# Fitting a minibinder to a DUF1795 domain protein

The starting design is a 69-residue minibinder with a helix and three strands. It pairs its first strand with a strand of the target, a DUF1795 domain-containing protein from Oscillospiraceae. The structures and binding effects described here come from computation, not measurement.

Target sequence: MIGGNYMLQFAGGRFSAHGVSFTMPDGFYLHDEMFHPFALCCLSPNQRVYITVEIAPDGREVLSGLQALFEENPSLHPASVVRPITVNATRGYDVLYDCNNISYYQARLRFAGGQIVTCIAQCEQQSGMDLRENTAVQALLHTIRAE

Starting binder: ERLSLSELIRLINENRGKVDFVLEIRPDDDDDDDDDYDPDYDYYRLRLTARIGGRLYTAVARIRIRRPR

Predicted structure:
Amino acid sequence: MIGGNYMLQFAGGRFSAHGVSFTMPDGFYLHDEMFHPFALCCLSPNQRVYITVEIAPDGREVLSGLQALFEENPSLHPASVVRPITVNATRGYDVLYDCNNISYYQARLRFAGGQIVTCIAQCEQQSGMDLRENTAVQALLHTIRAE
Amino acid sequence: ERLSLSELIRLINENRGKVDFVLEIRPDDDDDDDDDYDPDYDYYRLRLTARIGGRLYTAVARIRIRRPR
Repeated sequence: MIGGNYMLQFAGGRFSAHGVSFTMPDGFYLHDEMFHPFALCCLSPNQRVYITVEIAPDGREVLSGLQALFEENPSLHPASVVRPITVNATRGYDVLYDCNNISYYQARLRFAGGQIVTCIAQCEQQSGMDLRENTAVQALLHTIRAE
Repeated sequence: ERLSLSELIRLINENRGKVDFVLEIRPDDDDDDDDDYDPDYDYYRLRLTARIGGRLYTAVARIRIRRPR
């Protein structure tokens, strides 16, 4: 819950909030129907890949938060184990999962200041796309940094 | 000048590389006789302000988000 004013800024080609910034992948554009107060939703030019990024100022420990996701949402079906990851020396966890006909990839990174960045990518399941290895998803993850 | 949120996002997308913007979000907890208030949701007011070609554009919208567990 936002306890006061929250500000997501876009300047110099970067999105920033809570002292963390990132860039949208090349060619992606903002999705006007999925605007969320803590999240940027962007879409690939061919409309096959959605990426949502949330920057939270704090939150639950990342591993337990991802495990709770499946406990709280039985319709989500894990397609991988929840695995530790490191992106530019920042630690977190990721997971692949499915719901109905949609494939999802989620990565959560915890920064030293306590911020948690959640990146969720999705596509049609029948596409057979491996979202964890998707070039745009990985490019976005590697742009996330503390300011 | 005031636009709808969808109109302003479209302008931002059409002018990528030439735009700066700020999205401001605050709680919009209106308890005064709000017939459609749902206690399972948190309500927010969004203001999107963008500078495009030297002009400022603003869009305001209200949204609701189901409360987390």

Residues belong to the binder unless marked as the target's. F21, L23 and I25 form backbone hydrogen bonds with target F10, L8 and Y6, respectively. The helix lies across target L30, D32 and F35, while the other strands meet the target loop from F35 to P37. Each mutant is made from the running best and compared with it.

## The first strand and its surroundings

L23 pairs with target L8 and touches target F35. P27 meets target I2 and G4, Y44 target I2 and P37, and I65 target H36 and P37. Is L23F/P27I/Y44L/I65L, with these mutations made together, a tighter or a looser binder?

Prediction: Much looser. No reliable bound arrangement emerges from L23->F/P27->I/Y44->L/I65->L. A ring at 23 may crowd the paired strands, but any of the mutations could be responsible.

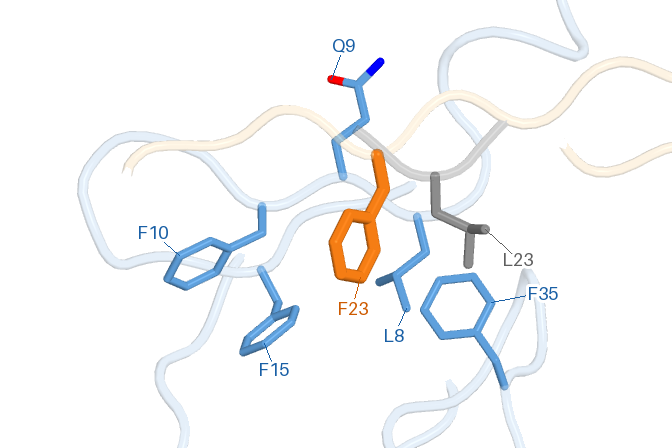
L23->F near target L8, F10 and F35, with the old side chain gray, the new one orange and target residues blue. Each close-up shows one of several predicted models, with close polar atoms joined by dashes; only those that persist from model to model count as bonds in the text.

V19 touches target F10, F21 sits against target F10, F15 and L30, V22 meets target M7, and R26 grazes target G4 and N5. How is binding affected by V19->L/F21->R/V22->L/R26->Q?

Prediction: Negatively. L19 keeps target F10 and Q26 meets target N5, but R21 hardly reaches target F10. The pairing slips: L22 now bonds to target F10, and E24 to target L8. A charge probably suits this hydrophobic patch poorly.

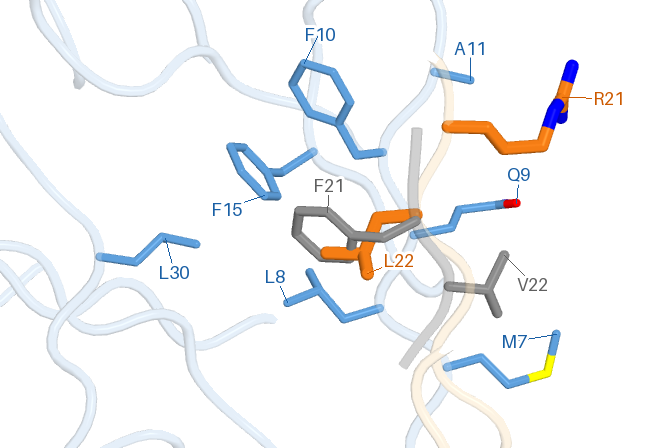
F21->R and V22->L beside target M7, L8, F10 and F15.

S6 brushes target D32, F21 and L23 pair with target F10 and L8, and P27 touches target I2 and G4. Does binding rise after S6->T/F21->W/L23->F/P27->I?

Prediction: No, it falls sharply, and the binder's placement is uncertain. Larger rings may overfill the strand interface, though L23->F and P27->I also appear in the first mutant and cannot be separated.

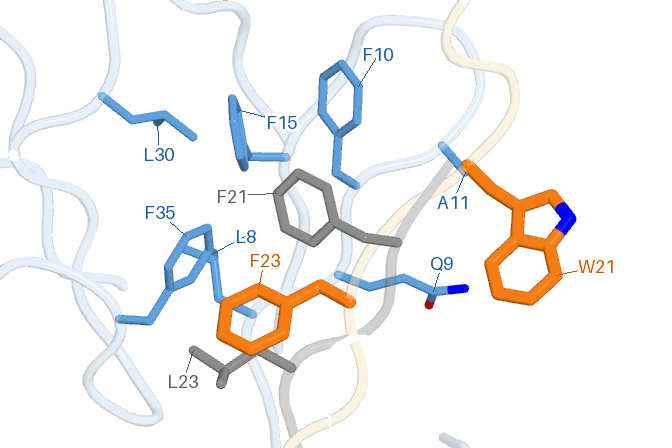
L23->F and F21->W near target L8, F10, F15 and F35.

## The helix and the sheet

N13, on the helix, touches target Y29 and L30 and hydrogen-bonds to the latter's backbone. Does N13->L make a tighter or a looser binder?

Prediction: Looser. Leucine cannot supply that bond and meets target D32 instead. The helix shifts, with L5 leaving target F35 and I9 leaving target L30 and D32. Asparagine seems to help position the helix.

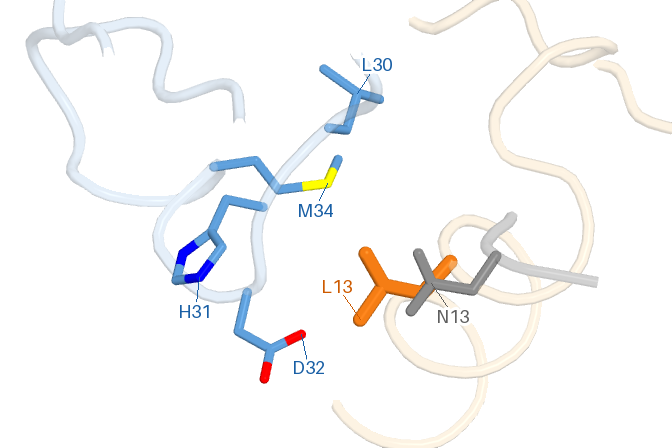
N13->L near target L30, H31, D32 and M34, with the old binder laid onto the new pose.

I63, on the third strand, rests against target P37. What does I63->A do to binding?

Prediction: Little or nothing. Alanine still reaches target P37, as L46 now does, while I25 and Y44 gain target F38. These neighbours may make up for the smaller side chain. The starting design remains the running best.

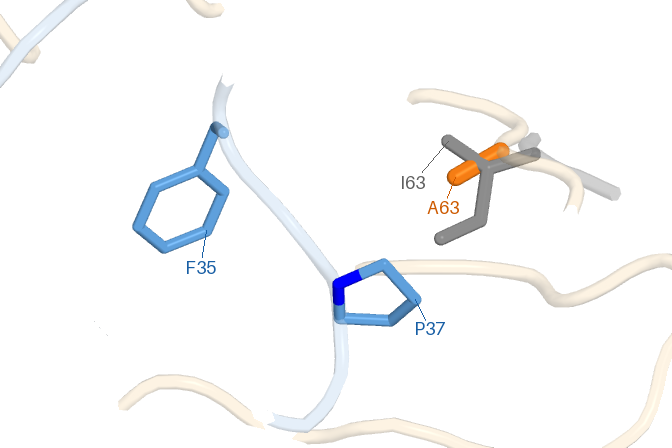
I63->A beside target F35 and P37.

I9 covers target L30, D32 and F35, and F21 meets target F10, F15 and L30. R69 touches target E72, while D42 has no lasting contact. Does binding rise after I9->E/F21->Y/D42->R/R69->G?

Prediction: No, it drops steeply, with no dependable pose. A carboxylate among hydrophobic residues and near target D32 is a plausible cause, as is the added hydroxyl at 21, but neither is tested alone.

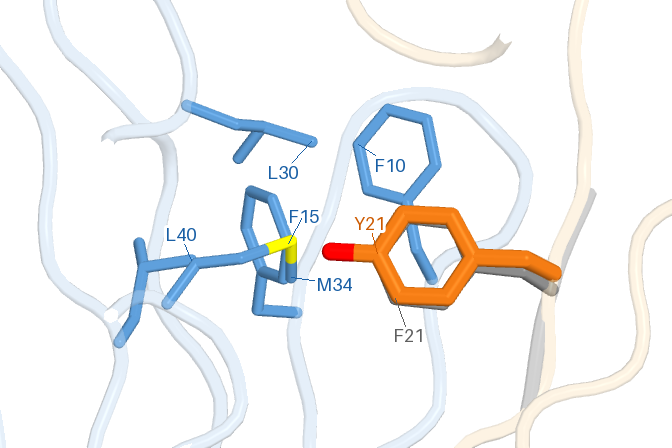
F21->Y among target F10, F15, L30, M34 and L40.

## The patch around target F10

R16, in the loop after the helix, hydrogen-bonds to the backbone of target F28. Is the R16->M mutant tighter or looser?

Prediction: Tighter, and it becomes the running best. Methionine gives up the bond and settles against target F10. E24 gains target M7 and Y44 target F38, although L23 loses side-chain contact with target L8. A flexible nonpolar chain probably suits this aromatic patch better than a charged one.

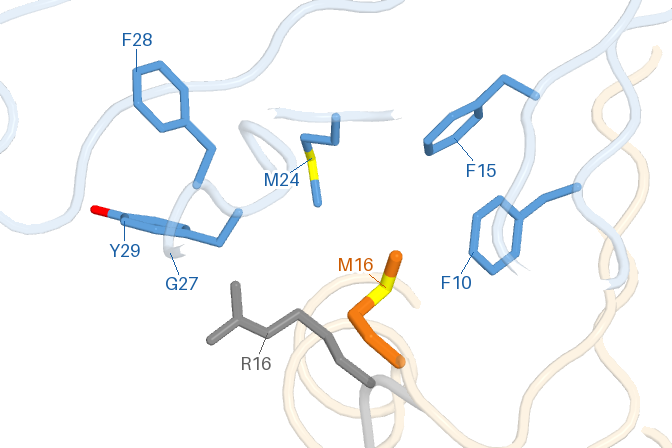
R16->M near target F10, F15, M24 and F28.

I12, on the helix, only skims target L30. How is binding affected by I12->F?

Prediction: Very negatively. The ring reaches target F10, F15 and L30, but M16 and V19 lose target F10, and F21 loses target L30. It apparently displaces side chains that already fit.

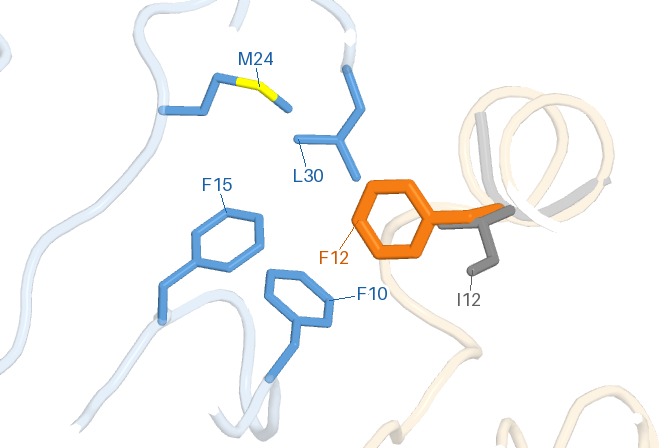
I12->F among target F10, F15, M24 and L30.

I12 skims target L30, and N13 bonds to that residue's backbone and touches target Y29. I25 pairs with target Y6 and meets target P37, while L48 has no regular partner. Does binding rise after I12->L/N13->S/I25->L/L48->M?

Prediction: No, it falls a long way. L12 gains target L30, L25 target F38 and M48 target F35. S13 keeps the hydrogen bond but not the side-chain packing, and F21 again loses target L30. Crowding there may contribute, though the contacts do not explain so large a drop.

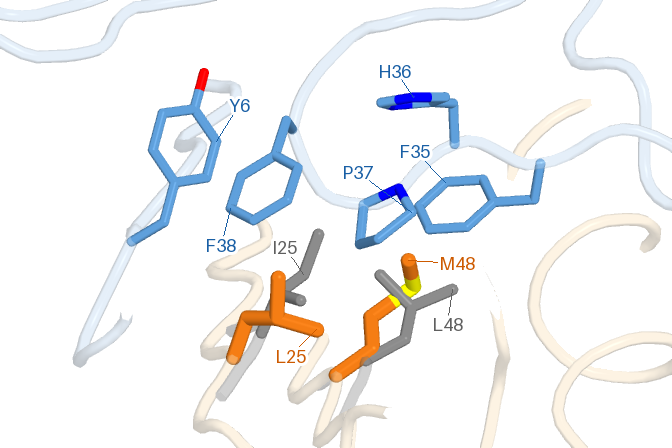
I25->L and L48->M near target Y6, F35, P37 and F38.

## Around target P37 and D32

G17 makes no persistent contact, I25 lies against target Y6 and P37, and I65 touches target P37. Does G17->D/I25->T/I65->V bind more tightly or more loosely?

Prediction: More tightly, so these mutations are carried forward. T25 keeps the strand pairing, touches target P37 and F38, and adds a hydrogen bond to the backbone of target P37. V65 retains its contact, and D17 makes none. Threonine's branched shape and hydroxyl plausibly help, although the gain belongs to the whole set.

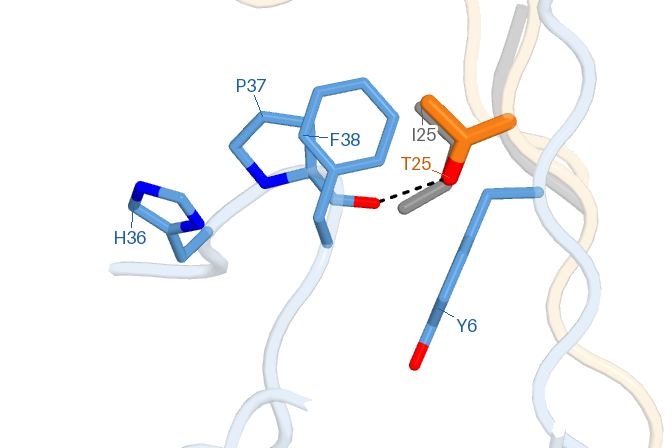
I25->T beside target Y6, H36, P37 and F38.

S6 now hydrogen-bonds to the backbone of target D32, while K18, D31 and R66 have no stable contacts. How does binding respond to S6->A/K18->N/D31->A/R66->P?

Prediction: Positively, giving a new running best. A6 rests against target D32, and F21 and L23 reach target L40. The other new residues stay off the interface. Alanine may steady the helix and proline stiffen the tail, but the contacts single out no cause.

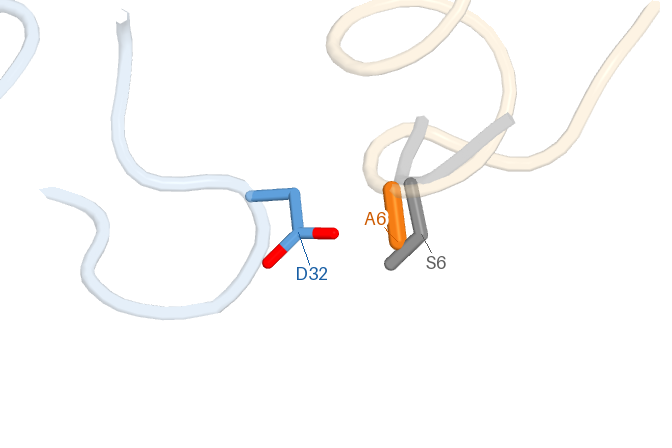
S6->A next to target D32.

N13 still touches target Y29 and bonds to the backbone of target L30. Does binding rise after N13->R?

Prediction: No, it falls. Arginine keeps those interactions and adds a salt bridge to target D32. However, R10 loses its own bridge to that aspartate, A6 parts from it, and I9 leaves target L30. The new charge seems to compete for an occupied partner.

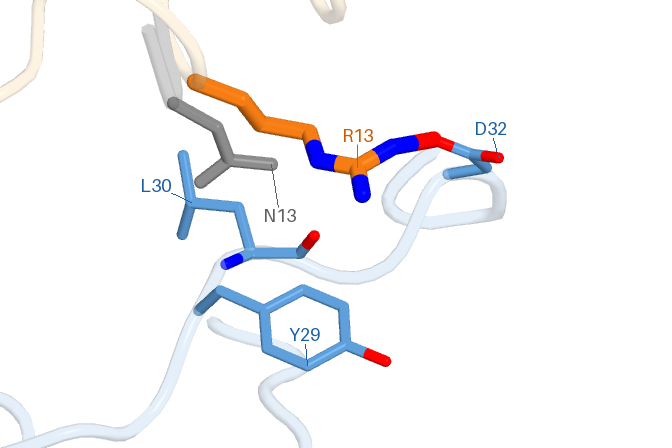
N13->R near target Y29, L30 and D32.

L5 touches target F35, I9 target L30, D32 and F35, N13 target Y29 and L30, and I63 target F35, H36 and P37. Is L5->W/I9->T/N13->Y/I63->Y a tighter or a looser binder?

Prediction: Far looser. W5 and T9 hold only target F35. Y13 bonds to the backbone of target H31 and D32, and Y63 to target H36, but R10's salt bridge and F21's contact with target L30 disappear. The bulky rings probably shift the helix from its seat.

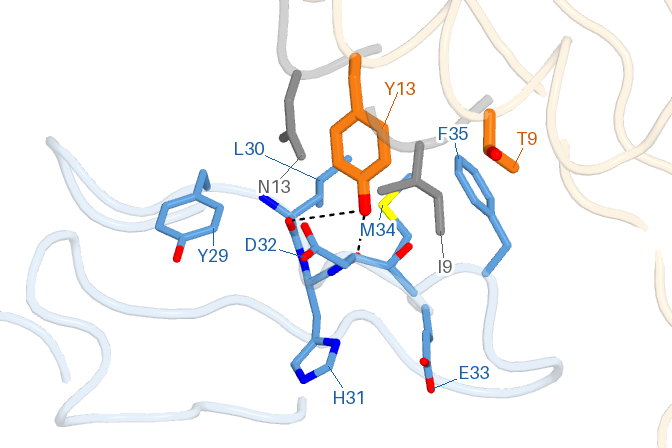
N13->Y and I9->T along the target stretch from Y29 to F35.

## The tail and the strands

R69, at the binder's C-terminus, has no consistent target contact in the running best. How is binding affected by R69->N?

Prediction: It isn't, really. Asparagine finds no partner either, so this charge appears dispensable. The running best keeps R69.

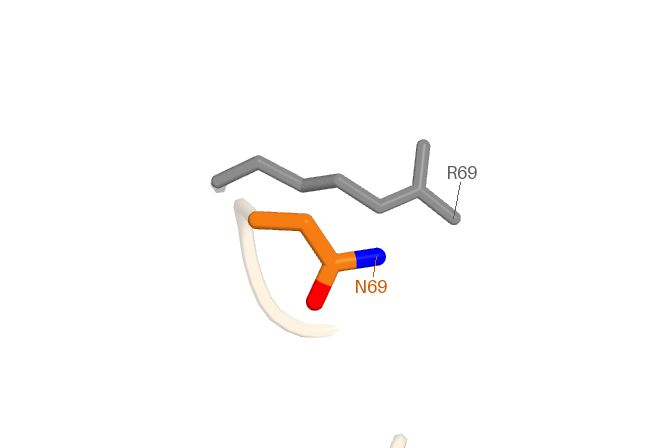
R69->N, with no target residue close enough to be drawn.

F21 nestles among target F10, F15, L30 and L40, P27 grazes target G4, and L46 touches target P37. Does binding rise after F21->M/P27->Y/L46->E?

Prediction: No, it declines. Y27 reaches target G3, but positions 21 and 23 lose target L40, and E46 only brushes the target loop around P37. Losing the ring and charging a nonpolar contact could each cost something.

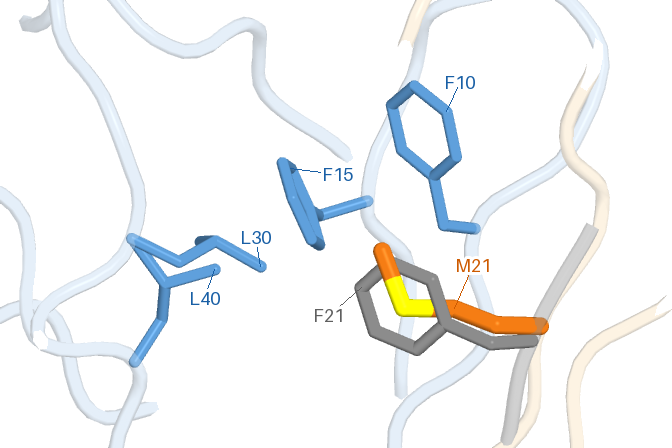
F21->M among target F10, F15, L30 and L40.

F21 fills that same hydrophobic patch, E24 touches target M7, and P27 lightly meets target G4. Is F21->V/E24->N/P27->S tighter or looser?

Prediction: Looser. V21 keeps the backbone pairing but touches only target F10. N24 scarcely meets target M7, S27 has no regular contact, and D20 leaves target A11. Valine is probably too short for the patch, though the other mutations may contribute.

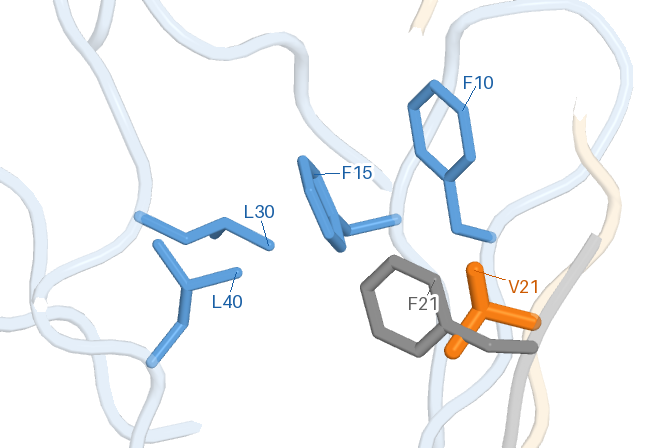
F21->V facing target F10, F15, L30 and L40.

V19 touches target F10, L23 pairs with target L8 and reaches target L40, R26 skims target G4 and N5, and L46 meets target P37. What happens to binding with V19->S/L23->I/R26->N/L46->A?

Prediction: It weakens. N26 gains a hydrogen bond to target N5, and I23 stays paired but trades target L40 for target L8. S19 and A46 largely lose their contacts, so reduced hydrophobic coverage is a likely reason.

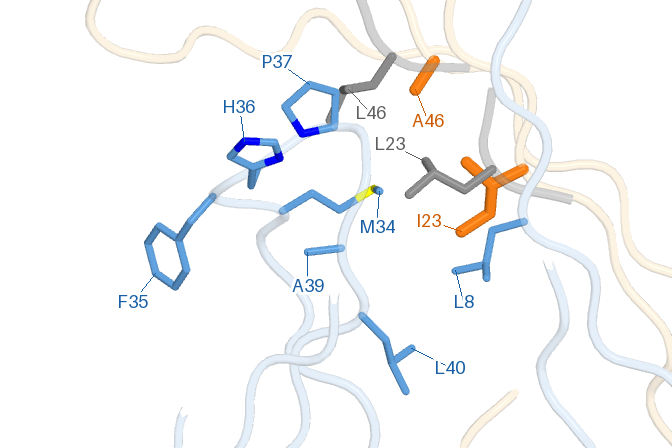
L23->I and L46->A near target L8, F35, P37 and L40.

T25 pairs with target Y6, bonds to the backbone of target P37 and touches target F38. Does binding rise after T25->L?

Prediction: No, it falls. Leucine keeps the pairing and touches target P37, but loses the side-chain hydrogen bond and target F38. F21 and L23 also leave target L40. Made alone, this mutation supports a small, hydroxyl-bearing residue here.

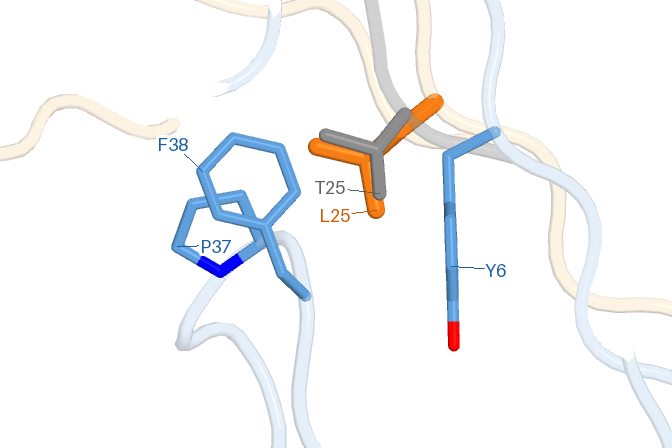
T25->L beside target Y6, P37 and F38.

I63 lies along target F35, H36 and P37. Does I63->M give a tighter or a looser binder?

Prediction: Looser. Methionine touches the same residues, yet F21 and L23 lose target L40. Since alanine is tolerated in the starting design, excess length may matter more than lost branching, perhaps by nudging the sheet away.

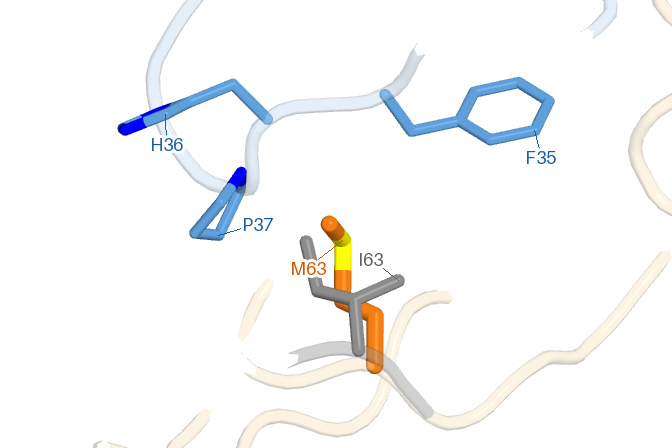
I63->M against target F35, H36 and P37.

## What the target wants

The best design overall carries S6->A/R16->M/G17->D/K18->N/I25->T/D31->A/I65->V/R66->P. Its modelled interface is confident, and it is predicted to bind far better than the starting design.

Final binder: ERLSLAELIRLINENMDNVDFVLETRPDDDADDDDDYDPDYDYYRLRLTARIGGRLYTAVARIRVPRPR

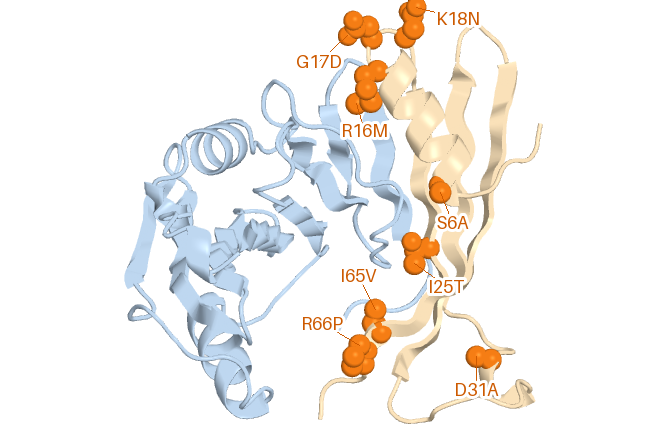
The final complex, with the target pale blue, the binder pale orange and side chains that differ from the start as orange spheres.

The predictions favor a strand whose positions 21, 23 and 25 pair with target F10, L8 and Y6. They favor phenylalanine at 21 and leucine at 23, both reaching target L40, although alternatives there appear only alongside other mutations. Threonine suits 25, where it bonds to the backbone of target P37. Nonpolar M16 and V19 complete the patch around target F10.

On the helix, the favored arrangement has hydrophobic L5 and I9 against target F35, small A6 and positively charged R10 at target D32, and N13 bonded to the backbone of target L30. Y44, L46, I63 and V65 give target P37 a largely nonpolar surface to rest on.

The predictions argue against a ring at 12, leucine or arginine at 13, leucine at 25 and methionine at 63. Less directly, they discourage charges at 9, 21 and 46. A new contact tends not to improve predicted binding when it displaces a neighbour that already fits.